The starting design is a nanobody (VHH) that sits against a largely helical patch of a DUF6457 domain-containing protein from Actinomycetes. All structures and binding outcomes here are computed predictions, with nothing measured in an assay.

Target: MTSDDWLARVAADLGVEPLAKTDDLLDLTREIAHSLERRFGPLTLFLLGQAVAAGGDRDVLVARLRAMLPAG

Starting nanobody: QVQLQESGGGLVQPGGSLRLSCAASGRTSSILSVSWFRQAPGKEREFVAVAFLDVGRIFYADSVQGRFTVSRDDAKNTVYLQMNSLKPEDTAVYYCAISLKGLVGLQYAYWGQGTQVTVSS

Numbering runs sequentially along each chain, not by an antibody scheme. Framework residues F37 and F47 rest on target D57, D59 and V60. CDR2 lies along the target helix from V60 to A67, and CDR3 reaches target A54, G55, V60, L61 and R64. This design is the initial parent sequence, and all mutations are in the nanobody.

## Substitutions across the CDRs

What does L32D+V55E+R57P+G105L do? L32 and V55 graze target R64, and V55 also A67. R57 hydrogen-bonds to the backbone of target R66 and A67, while G105 skims target A51, G56, D57 and L61.

The mutant ranks worse and has no reliable pose. Proline cannot supply arginine's hydrogen bonds, but no single mutation can be blamed.

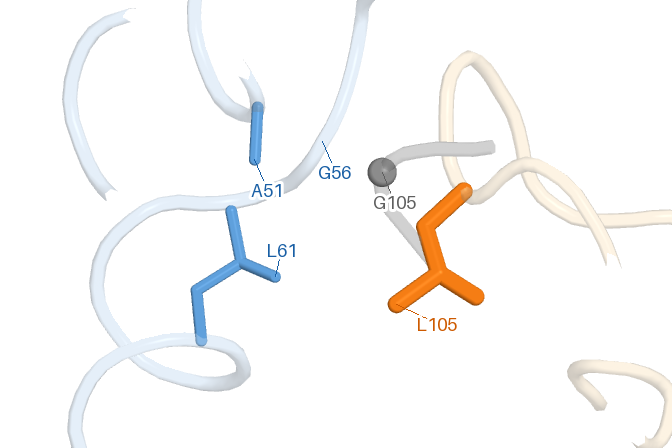
G105L overlaid on the parent pose near target A51, G56 and L61, with old side chains gray, new ones orange and target residues blue. Throughout, dashed lines are the polar contacts of just the one model drawn; the description keeps to bonds found in a majority of the models.

## Polar residues in CDR2

How does F52Q+D54N+F59T fare? F52 covers target V60, A63 and R64, D54 forms a salt bridge with that arginine, and F59 lies against target A63, R66 and A67.

Predicted affinity is lower, and the placement is uncertain. Losing aromatic surface and a charge pair together is a plausible cause.

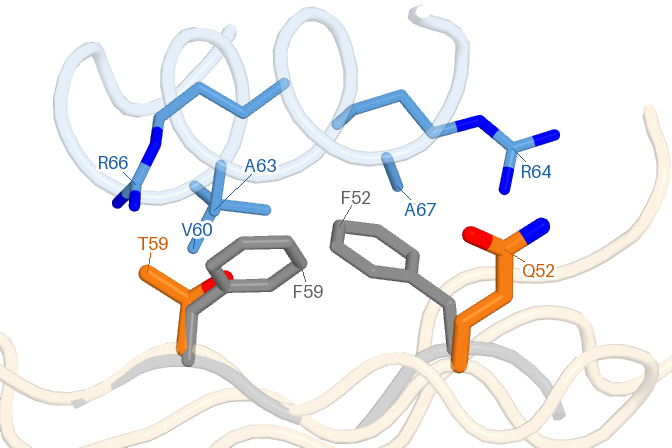
F52Q+F59T overlaid on the parent pose, with target V60, A63, R64, R66 and A67.

## Methionine at 105

What about G105M alone? The glycine only brushes the target around A51 and L61.

The mutation is predicted to be tolerated, with no real change in rank, and is not kept. Methionine settles against target A51 and A54, so there seems to be room here but little reward for filling it.

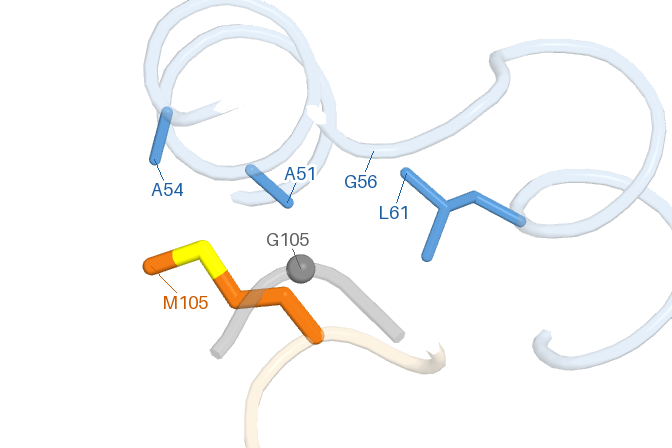
G105M beside target A51, A54, G56 and L61.

## Positions 32, 57, 59 and 105

Where does L32G+R57Y+F59L+G105K lead? R57 and F59 hold the target's helix end at R66 and A67, while L32 and G105 make glancing contacts.

This mutant is predicted to bind worse and finds no convincing pose. A looser hold on the helix end may contribute, though the mutations cannot be separated.

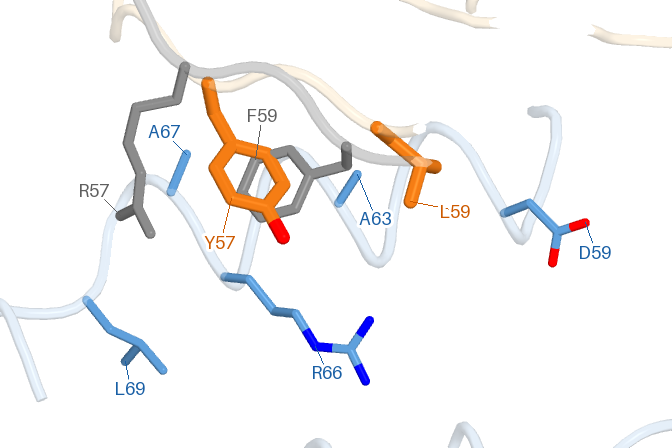
R57Y+F59L with target D59, A63, R66, A67 and L69.

## Proline, tyrosine and glutamate

How does the interface take V55P+F59Y+G105E? V55 and G105 touch the target lightly, and F59 lies over target A63, R66 and A67.

The combination is predicted to be damaging, and its pose is unreliable. Proline might strain CDR2, or glutamate might be repelled by target D57, but neither is tested alone.

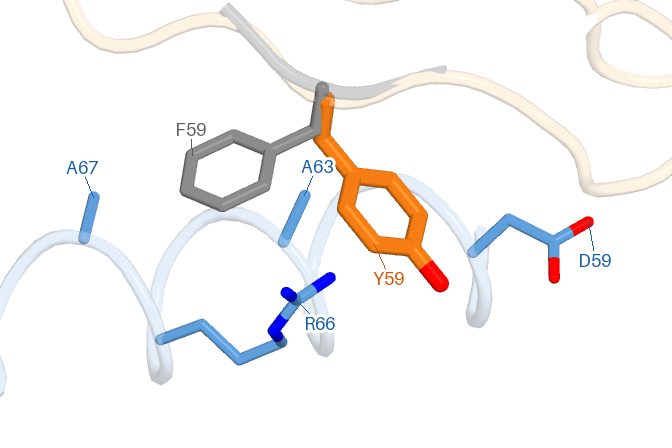
F59Y overlaid on the parent pose, with target D59, A63, R66 and A67.

## Isoleucine at 104

Does V104I matter? V104 in CDR3 just reaches target A54.

Predicted affinity is about the same, and the parent sequence stays. Isoleucine makes the same faint contact, suggesting a peripheral position.

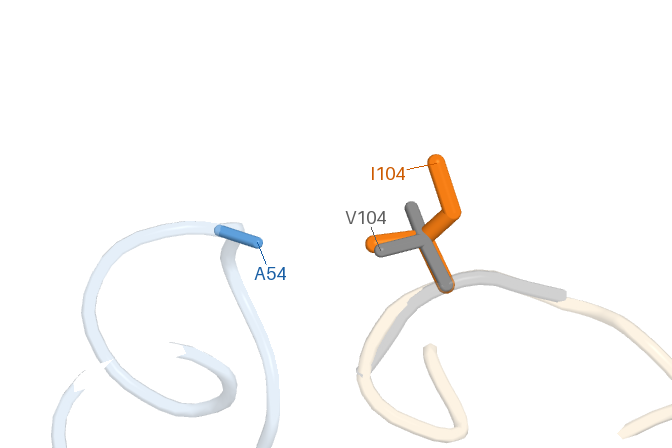
V104I next to target A54.

## CDR1 with the end of CDR3

What comes of L32M+Q107P+Y108L? L32 grazes target R64, Q107 hydrogen-bonds to the backbone of target A54 and rests on G55, and Y108 leans on target V60.

The mutant is predicted to bind far better and becomes the parent sequence. M32 lies firmly against target R64, L108 meets target D57 and V60, and nanobody F37 now reaches V60 too. P107 only skims target G55 and G56, and R57 loses its bond to target R66. Closer nonpolar packing may outweigh the lost hydrogen bonds, but the credit belongs to the set.

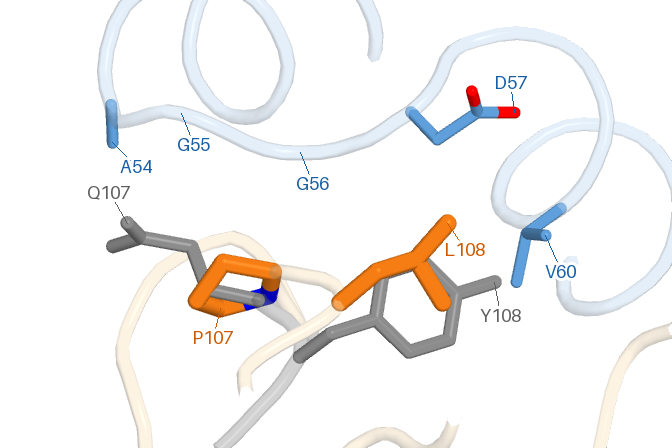
Q107P+Y108L with target A54, G55, G56, D57 and V60.

## Larger side chains

What happens with V55L+R57W+G105L+L106Y? V55 and G105 make light contacts, R57 rests on target A67, and L106 nestles against target L61 and R64.

It ranks far worse, and the model cannot place it with confidence. Every replacement adds bulk, so crowding is a reasonable guess.

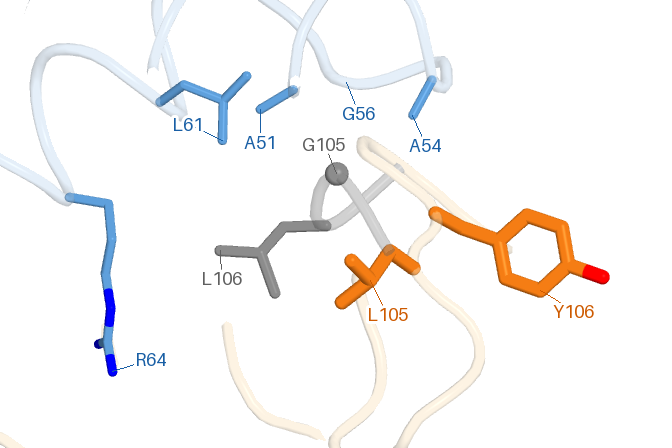
L106Y+G105L overlaid on the parent pose, with target A51, A54, G56, L61 and R64.

## Valine at 106

What is the effect of L106V? The leucine spans target L61 and R64.

Predicted affinity is lower. Valine keeps target L61 but misses R64, and M32 loses that arginine too, although R57 regains its bond to target R66. Leucine's extra reach probably helps enclose the arginine's hydrocarbon stem.

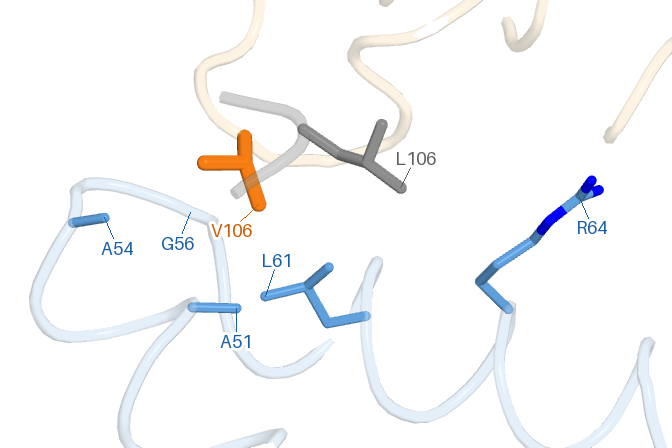
L106V with target A51, A54, G56, L61 and R64.

## Arginine at 107

How does P107R compare? The proline skims the target loop at G55 and G56.

This mutation is predicted to be advantageous and joins the parent sequence. Arginine lies more fully against target G55, while L108 slips off target V60. A long, flexible side chain may suit the exposed backbone of a glycine loop. No new salt bridge appears.

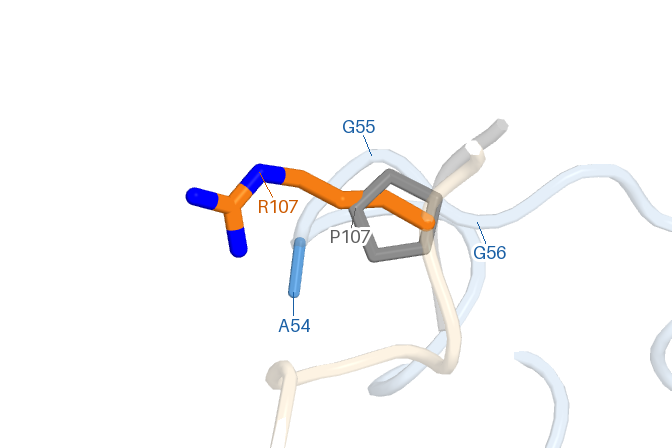
P107R beside target A54, G55 and G56.

## Aspartate at 52

What follows from F52D? The ring covers target V60, A63, R64 and A67.

The mutant is predicted to bind far worse. Aspartate forms a salt bridge with target R64 and still touches A67, and nanobody D54, V55 and R57 gain contacts, but position 52 lets go of target V60 and A63. A charge pair apparently cannot replace a ring over this nonpolar patch.

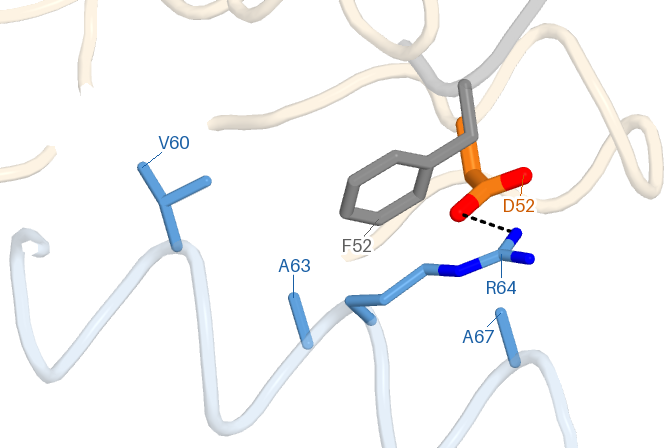
F52D facing target V60, A63, R64 and A67.

## Positions 57, 107 and 108

And R57G+R107Y+L108D? R57 rests on target A67, R107 on target G55, and L108 lightly on target D57.

Predicted affinity is much lower. None of the new residues keeps a lasting contact, and L106 loses target R64. Glycine removes reach, and aspartate near target D57 may add repulsion.

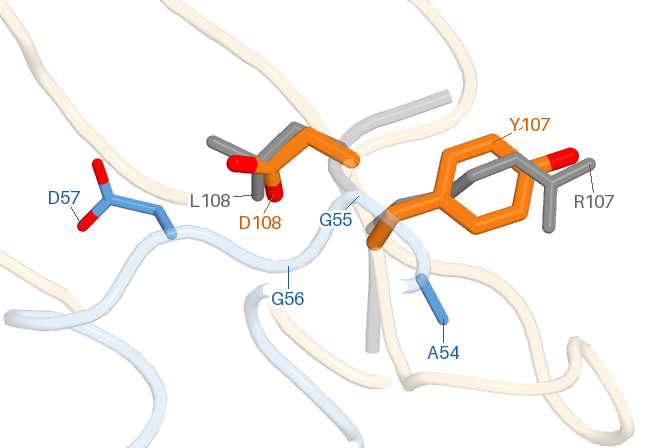
R107Y+L108D with target A54, G55, G56 and D57.

## Leucine with hydroxyl side chains

What does M32L+I58T+S99T+L103S bring? M32 lies against target R64, while I58, S99 and L103 have no persistent contact with the target.

The mutant ranks better and becomes the parent sequence. The restored L32 holds target R64, T99 brushes target V60, and R57 recovers its bond to target R66. T58 and S103 stay clear of the target. These small shifts do not clearly explain the gain.

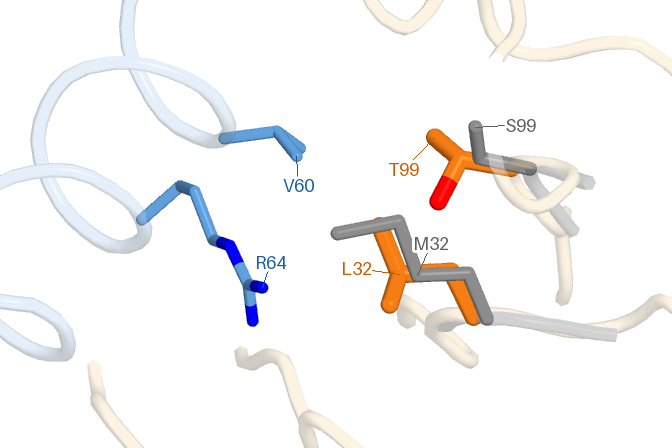
M32L+S99T with target V60 and R64.

## Glycine at 52, in company

How does L32I+S35P+F52G+L108E turn out? L32 meets target R64, S35 grazes target V60, F52 covers target A63, R64 and A67, and L108 rests on target D57.

It is predicted to be very damaging, and the pose shifts. I32 keeps target R64 and P35 meets A63, but G52 only grazes A67 and E108 loses contact. Framework F47 leaves target D59 and V60, while nanobody E44 and R45 reach target K21. Given F52D, the missing ring is a likely contributor.

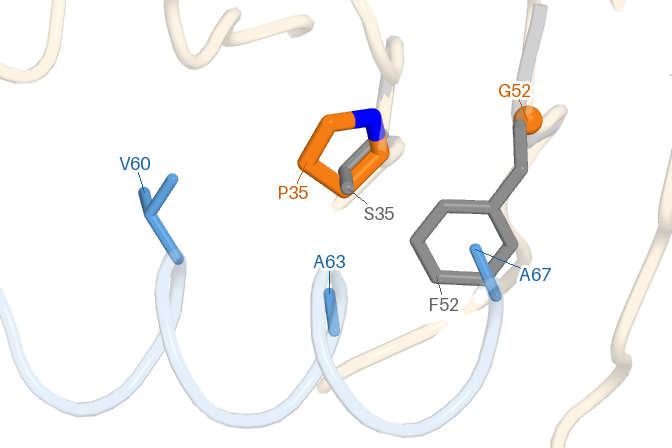
F52G+S35P with target V60, A63 and A67, the parent nanobody overlaid on the new pose.

## Glutamate at 52, in company

What about S35N+F52E+G105S+R107W? S35 and G105 touch lightly, F52 covers the target helix, and R107 lies on target G55.

This ranks far worse, with a similar shift toward target K21. N35 meets target V60, but E52 only brushes A67, S105 loses contact, and W107 skims the target's G55 loop. Removing F52 may again unseat the nanobody, though the other mutations could share the blame.

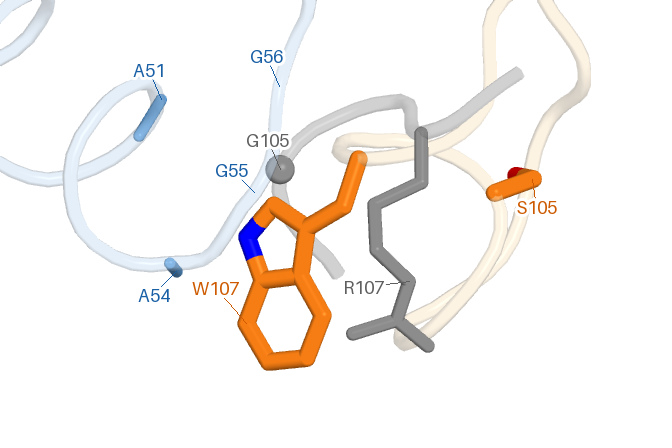
R107W+G105S with target A51, A54, G55 and G56.

## Around target R64

What does L32R+F59L+G105S+L106H change? L32 and L106 flank target R64, F59 covers target A63, R66 and A67, and G105 skims target A51 and its surroundings.

Predicted affinity is far lower. L59 and H106 keep their predecessors' partners, S105 hydrogen-bonds to the backbone of target A51, and nanobody R45 pairs with target D57. However, R32 loses contact, F37 leaves target V60, and R57 loses its bond to target R66. Repulsion between R32 and target R64 is one possible cause.

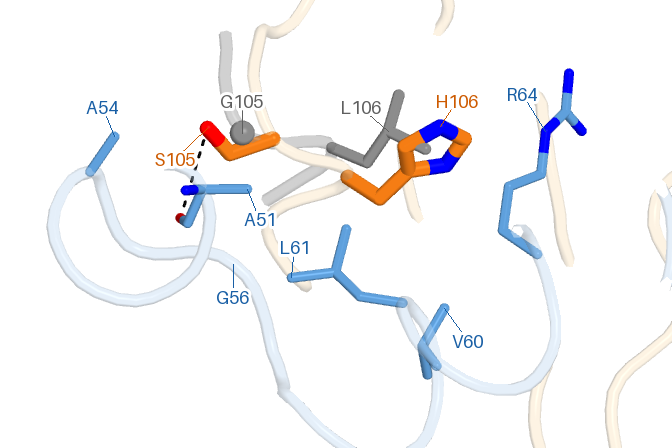
L106H+G105S with target A51, A54, G56, V60, L61 and R64.

## What the predictions favor

The best design carries I58T+S99T+L103S+Q107R+Y108L. It ranks far better than the start and has a confidently modelled interface.

Final nanobody: QVQLQESGGGLVQPGGSLRLSCAASGRTSSILSVSWFRQAPGKEREFVAVAFLDVGRTFYADSVQGRFTVSRDDAKNTVYLQMNSLKPEDTAVYYCAITLKGSVGLRLAYWGQGTQVTVSS

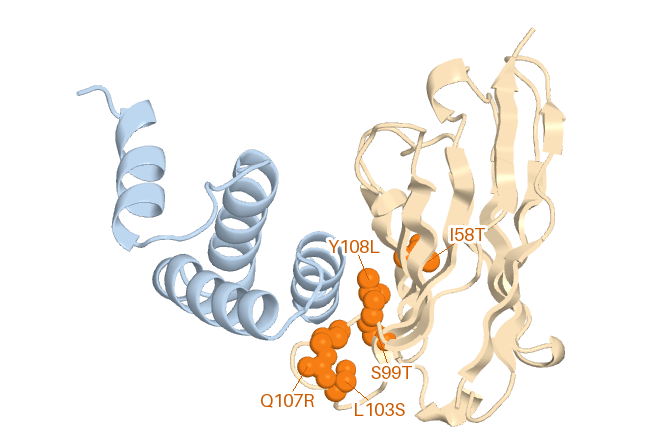
The final complex, target pale blue and nanobody pale orange, with side chains that differ from the start as orange spheres.

The predictions favor nonpolar cover over the target helix from V60 to A67, supplied by aromatic F52 and F59, with framework F37 and F47 around target V60. Target R64 is best flanked by leucine at 106 and leucine or methionine at 32, with D54 supplying the opposite charge. R57 bonds to the backbone at the helix end, arginine at 107 suits the target's G55 loop, and L108 rests on target D57. Single mutations support F52, L106 and R107 directly, while the rest is inferred from contacts and combinations.

The clearest things to avoid are trading the ring at 52 for a charge and shortening L106. More tentatively, the predictions disfavor acids near target D57, a positive charge at 32, and enlarging several interface residues at once. Isoleucine at 104 and methionine at 105 bring no predicted gain, so added bulk or contact alone is not enough.